# Substitutions in a minibinder against a HicA toxin

The binder covered a largely nonpolar surface of its target, formed by the N-terminal loop and neighboring helices, with basic side chains along the rim. The target was a HicA family addiction module toxin from unclassified Elusimicrobiota, possibly a single domain of the full protein.

Target sequence: MSHLIPLHWQRIEKAILHFGCKYIGQEGSHRKYWREGFTRPIILPVYKEVPKFIIAQIIKKYVKVLGIIFPIDKS

Starting binder, 75 residues: ESDLSSDEKLLYALVQISKAKESKPNARPALRRARSLLVDVAKENGFSEEFIEKIANSSPDESLEAVKYILEELQ

Predicted complex (target, then binder):
């Protein structure tokens, strides 16, 4: 059974940028990204192994933003 | 890419779902890519064939719900 695993920050950044986010700055070892629809920026630690819970939170944020920008009419 | 982790496949599937929901000329190819990524994640993580078939024929909204379900099961 496979699980979510830690990833290098640059692999996650690539996906963030493809989602349409822009780099808006860095505070310490944490980079910030933003796009319209987010209530708070995505915070990405500049780590060789970004913990899986941070990756999961980014995924959850994408899901939430898509529901706001494109309201679901199925349910 | 063949070396994408399940996390990355989920992130990129959300990128493709976003494109599909925008109703642009690239909506159908984007939905196909999202379905393929999510099928891969579901197979890699031992989800049922019934769920996998559901993903393969999913609408953009259904694909988004599949991401939510997968994420909850893998946490």
């Amino acid at each position: 059974m496979s699980h979510l695993i830690p990833l290098h920050w640059q692999r996650i950044e690539k996906a963030i940028l493809h989602f349409g986010c822009k780099y808006i700055g860095q505070e310490g070892s944490h980079r910030k990204y933003w796009r319209e629809g987010f209530t708070r920026p995505i915070i990405l630690p500049v780590y060789k192994e970004v913990p899986k819970f941070i990756i999961a939170q980014i995924i959850k944020k994408y899901v939430k933003v898509l529901g706001i920008i494109f309201p679901i009419d199925k349910s | 890419e063949s070396d994408l982790s399940s996390d990355e496949k989920l992130l990129y599937a959300l990128v493709q779902i976003s494109k599909a929901k925008e109703s642009k000329p690239n909506a159908r190819p984007a939905l196909r890519r999202a379905r393929s990524l999510l099928v891969d994640v579901a197979k890699e993580n031992g989800f049922s064939e019934e769920f996998i078939e559901k993903i393969a024929n999913s609408s953009p909204d259904e694909s988004l719900e599949a991401v939510k379900y997968i994420l909850e099961e893998l946490q």

The binder met this surface mainly through helices 1 and 4. All structures and binding effects were computed, and none was measured. Each step was made on the reference, the best design up to that point, and compared with it.

## D61N

Binder D61, in helix 4, rested against target I72. Changing it to asparagine had a neutral predicted effect, and the reference stayed. N61 made the same contact, which suggested that the negative charge mattered little here.

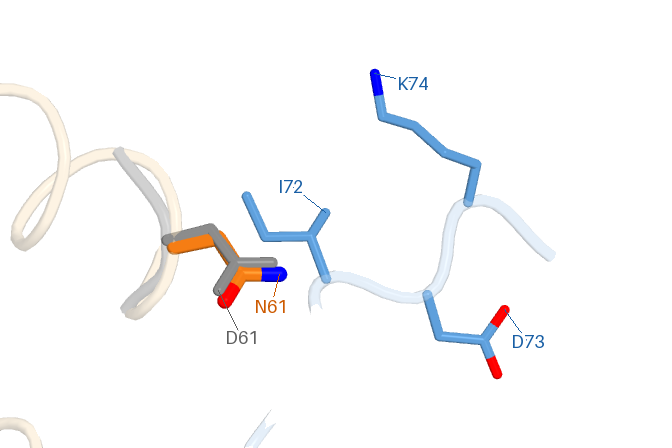
D61N near target I72, D73 and K74, with the old side chain in gray, the new one in orange and target residues in blue. The close-ups each come from a single predicted structure, whose polar contacts are dashed; the description keeps to bonds found in a majority of the models.

## S18G

In helix 1, binder S18 lay against target F19. Glycine brought neither a predicted gain nor a loss and was not kept. G18 only grazed target L66 and F70, so the serine's small contact seemed dispensable.

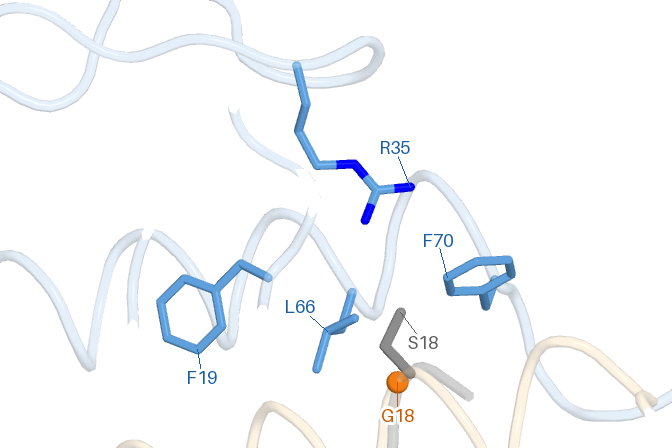
S18G with target F19, R35, L66 and F70.

## D7S/L11R

Both substitutions fell in helix 1. Binder D7 touched target L4 and I55 and hydrogen-bonded to the backbone of target I5, while binder L11 sat against target A15, I59 and Y62.

The pair was predicted to destabilize the complex severely and was discarded. No reliable binding mode emerged. Arginine probably put a charge into a nonpolar site, and serine may have been too short for the hydrogen bond, but their effects were not separated.

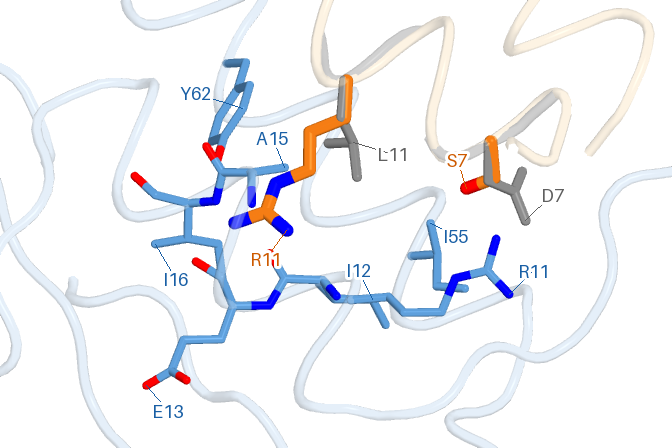
D7S/L11R laid onto the reference pose, with target residues including I12, A15, I55 and Y62.

## D3N/E44R

Binder D3, in the opening loop, made a backbone hydrogen bond to target R11, and E44 in helix 2 just brushed target S2. The predicted effect was neutral, leaving the reference in place. N3 stayed only marginally in touch with target R11, and R44 found no consistent partner. Both positions appeared peripheral.

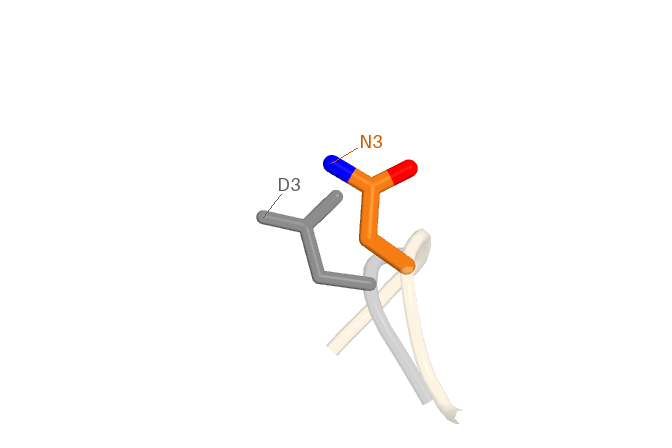
D3N, with no target residue near enough to be drawn.

## L10R/L14F

Binder L10 contacted target I59, and binder L14, a turn further along helix 1, met target I59, Y62 and V63. A large predicted loss followed, and the pair was dropped. The binder could not be placed with confidence. A charge beside target I59 or a bulky ring in a space fitted to leucine could each have been responsible.

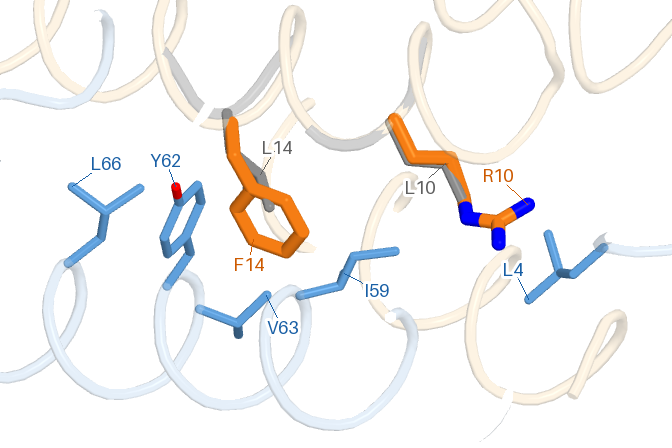
L10R/L14F laid onto the reference pose, with target L4, I59, Y62, V63 and L66.

## L10V/S18G

This step shortened binder L10, which touched target I59, and again removed the S18 side chain from beside target F19. Predicted binding held level, so the reference remained. V10 still reached target I59, while G18 skimmed target L66 and F70. Position 10 apparently accepted a smaller side chain that stayed nonpolar.

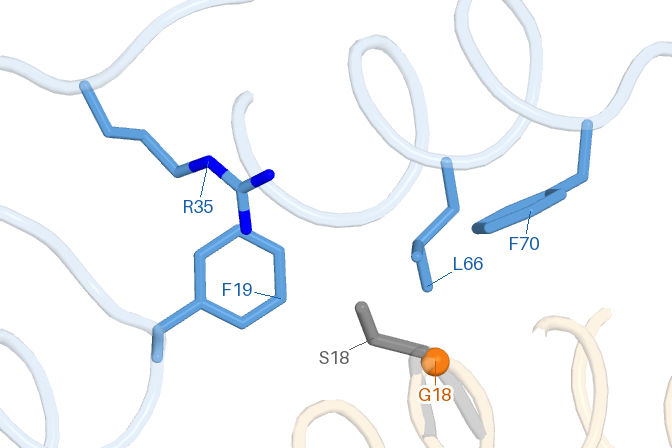
S18G in the L10V/S18G variant, with target F19, R35, L66 and F70.

## E8P

Binder E8, early in helix 1, leaned on target L7 and R11 and formed a salt bridge with that arginine. With proline, the predicted effect was strongly negative, and the variant was set aside. It had no dependable pose. Proline could not form the salt bridge and may also have disturbed the helix.

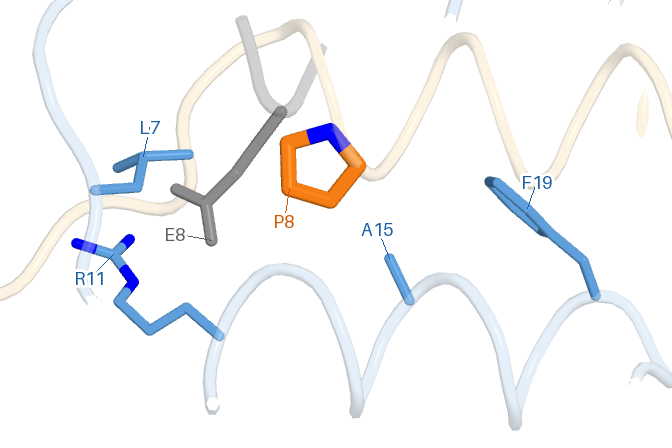
E8P with target L7, R11, A15 and F19.

## E22D

Binder E22, toward the far end of helix 1, touched target F70. Aspartate was predicted to leave the complex about as stable and was not adopted. D22 retained the contact, so the shorter acid seemed sufficient. Elsewhere, binder L74 picked up target H3.

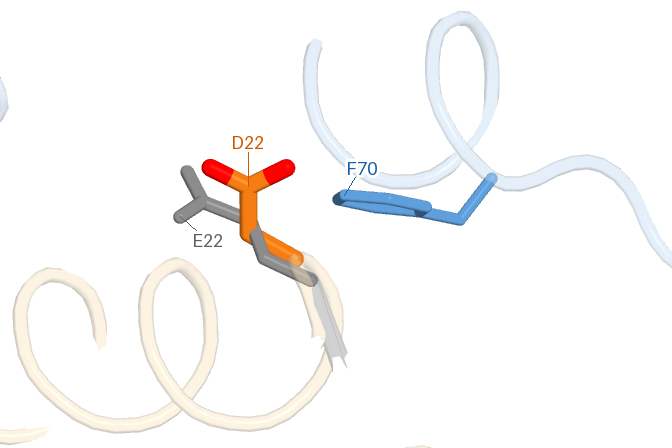
E22D beside target F70.

## V15P

In the middle of helix 1, binder V15 nestled against target H18 and F19. Proline produced a large predicted loss and was rejected.

P15 kept target H18 but not F19. Binder Y12 lost target H18 and binder D3 lost its hydrogen bond to target R11, while binder L11 gained target I12 and I55. Because proline lacks the backbone NH needed within a helix, a distortion of helix 1 plausibly explained these scattered shifts.

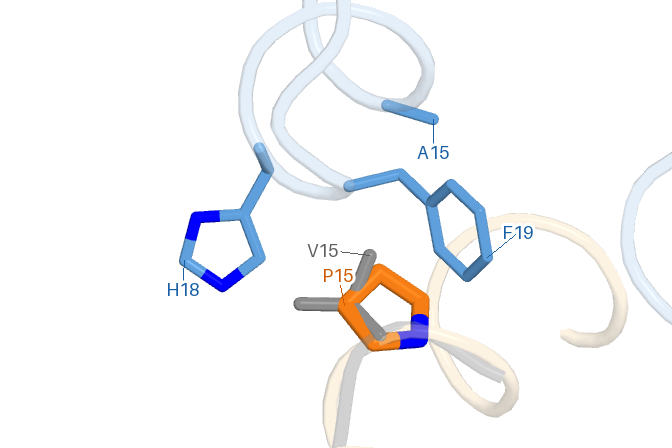
V15P with target A15, H18 and F19.

## D61G

Binder D61, the neighbor of target I72, was next reduced to glycine. There was no appreciable predicted change, and the reference stood. G61 hardly reached target I72, while binder L14 gained target L66 and binder V67 gained target V63. As with asparagine, little seemed to depend on this side chain.

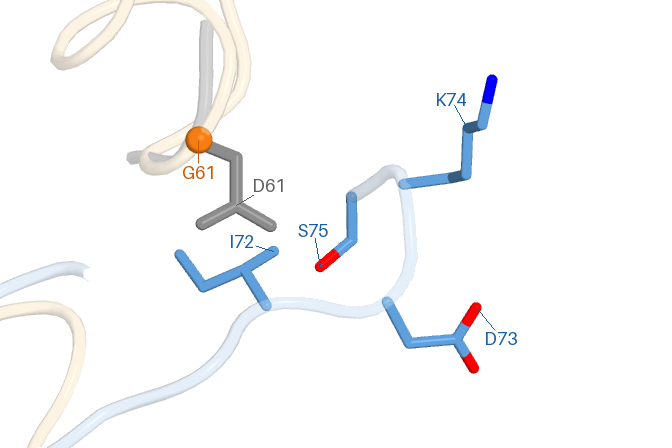
D61G with target I72, D73, K74 and S75.

## E8K

Lysine reversed the charge of binder E8, which contacted target L7 and paired with target R11. It was predicted to destabilize the complex greatly and was not carried forward. No credible pose was found. Lysine suits a helix, so the likeliest cause shared with E8P was the missing salt bridge, here perhaps compounded by repulsion from the arginine.

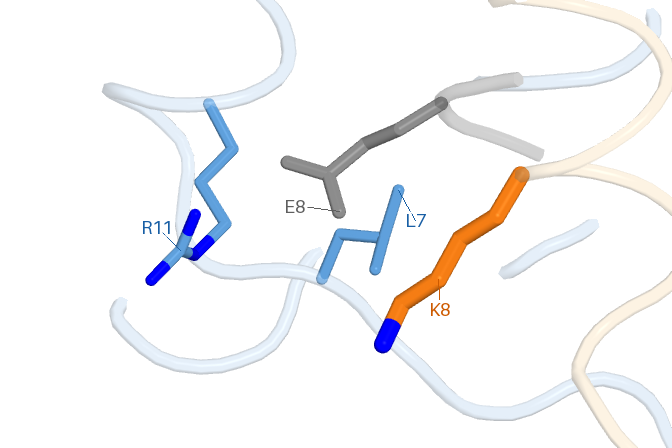
E8K with target L7 and R11.

## L71V

Binder L71, in helix 4, lay across target A56 and I59. The predicted effect of valine was negligible, and leucine was retained. V71 kept both partners and added target K60. Binder S18 gained target L66, and binder V67 replaced K68 against target V63. The site seemed able to adjust to a smaller aliphatic group.

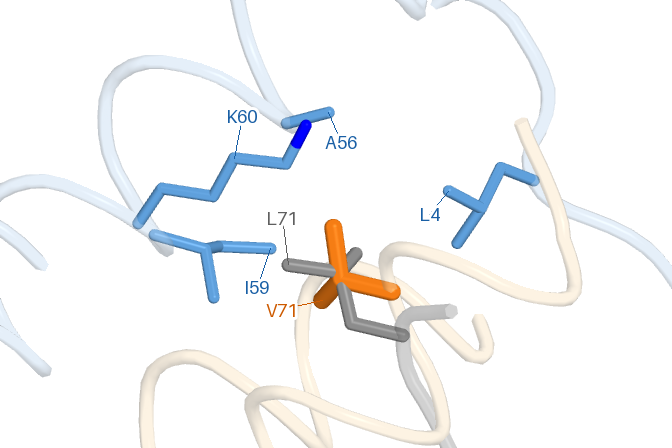
L71V with target L4, A56, I59 and K60.

## D7N

This substitution exchanged acid for amide at binder D7, which sat against target L4 and I55 and hydrogen-bonded to the backbone of target I5. The predicted effect was positive, and the variant became the reference.

N7 preserved all these interactions, and the distant contact between binder D61 and target I72 lapsed, so contacts alone did not explain the gain. A neutral amide may have been easier than a carboxylate to bury among nonpolar side chains.

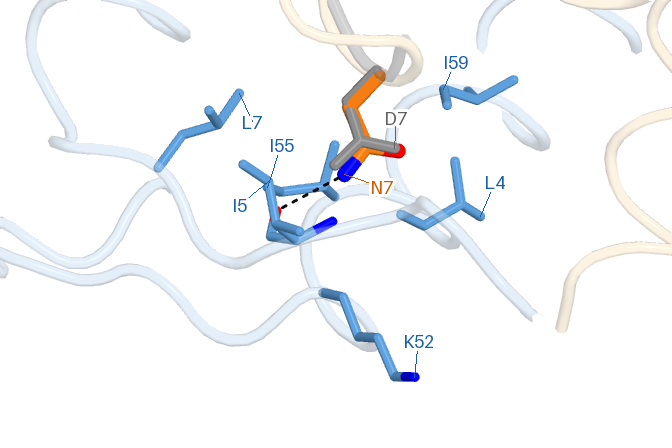
D7N with target L4, I5, L7, K52, I55 and I59.

## Y12W/K68G

Binder Y12, in helix 1, covered target A15 and H18, and K68 in helix 4 had touched target V63. Together the substitutions were predicted to stabilize the complex, and both entered the reference.

W12 extended its coverage to target K14, whereas G68 scarcely met target V63. Binder N7 gained target L7, binder V15 gained target A15, and binder L11 traded target Y62 for I12. The broader indole ring may have improved packing, and removing a lysine may have eased repulsion from the basic target. Neither substitution was tested alone.

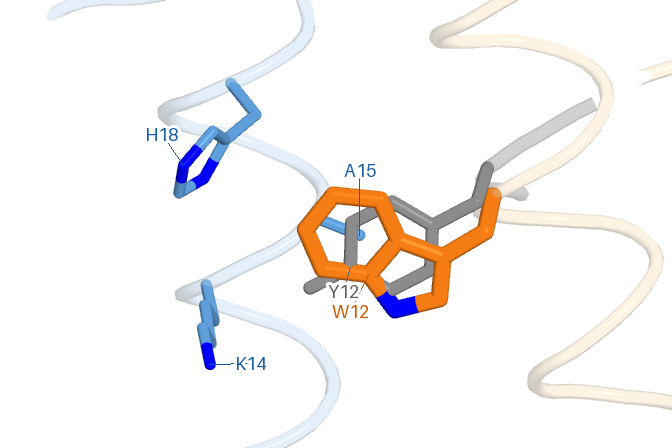
Y12W in the Y12W/K68G variant, with target K14, A15 and H18.

## E22D

In the current reference, binder E22 formed a salt bridge with target R35 as well as touching target F70. Shortening it again made no real predicted difference, and glutamate stayed. D22 kept target F70 but lost the salt bridge, suggesting that this ion pair contributed little.

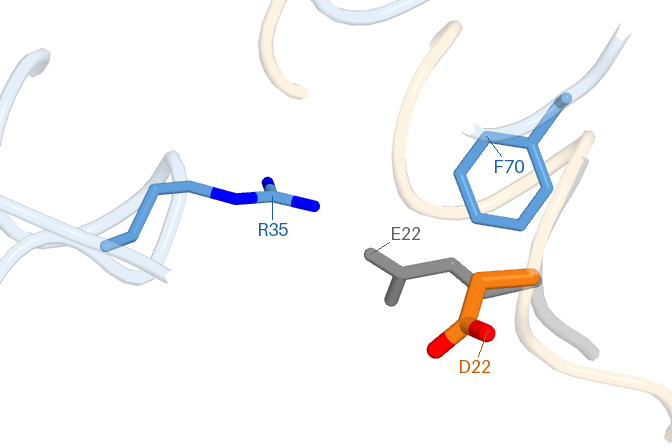
E22D with target R35 and F70.

## K21L

Binder K21, in helix 1, rested on target F70 and hydrogen-bonded to its backbone. Leucine gave a predicted gain and was taken into the reference.

L21 gave up the hydrogen bond but lay against both target L66 and F70, and binder S18 acquired a hydrogen bond to target R35. A branched hydrocarbon probably suited this nonpolar patch better than a charged lysine did.

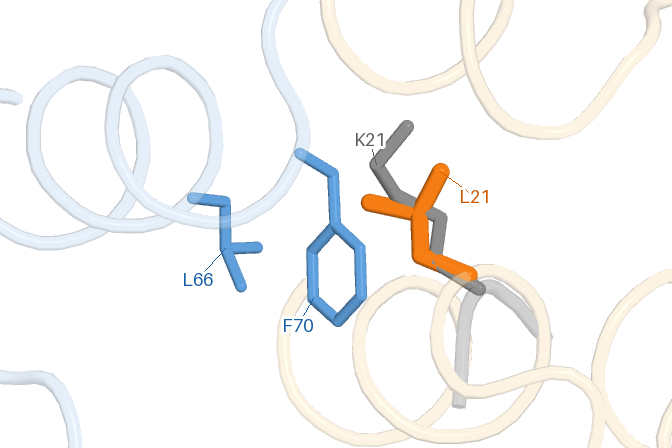
K21L with target L66 and F70.

## The final design

The best design carried D7N, Y12W, K21L and K68G. It showed a large predicted gain over the start, with a confidently modelled interface.

Final binder: ESDLSSNEKLLWALVQISKALESKPNARPALRRARSLLVDVAKENGFSEEFIEKIANSSPDESLEAVGYILEELQ

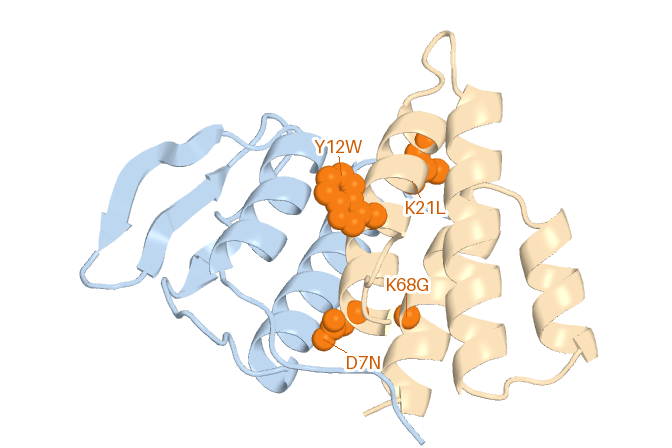
The final complex, with the target in pale blue, the binder in pale orange and side chains that differ from the start as orange spheres.

## What this target wants from a binder

The predictions favored an unbroken helix 1 with a nonpolar face. Binder L10, L11, L14 and V15 covered the area around target A15, F19, I59, Y62 and V63, and leucine at binder position 21 extended that face to target L66 and F70. Tryptophan at position 12 fitted over target K14, A15 and H18, although its predicted benefit was seen only together with K68G. In helix 4, binder L64 and L71 added nonpolar contacts, and valine served about as well as leucine at positions 10 and 71.

Among polar positions, the predictions favored glutamate at binder position 8, opposite target R11, and asparagine at position 7, hydrogen-bonded to the backbone of target I5. Binder positions 3, 18, 22, 44 and 61 tolerated the substitutions tried.

The predictions argued against proline at binder positions 8 and 15 and against a positive charge at position 8. They also cautioned against arginine at positions 10 and 11, serine at 7 and phenylalanine at 14, though these were seen only in pairs.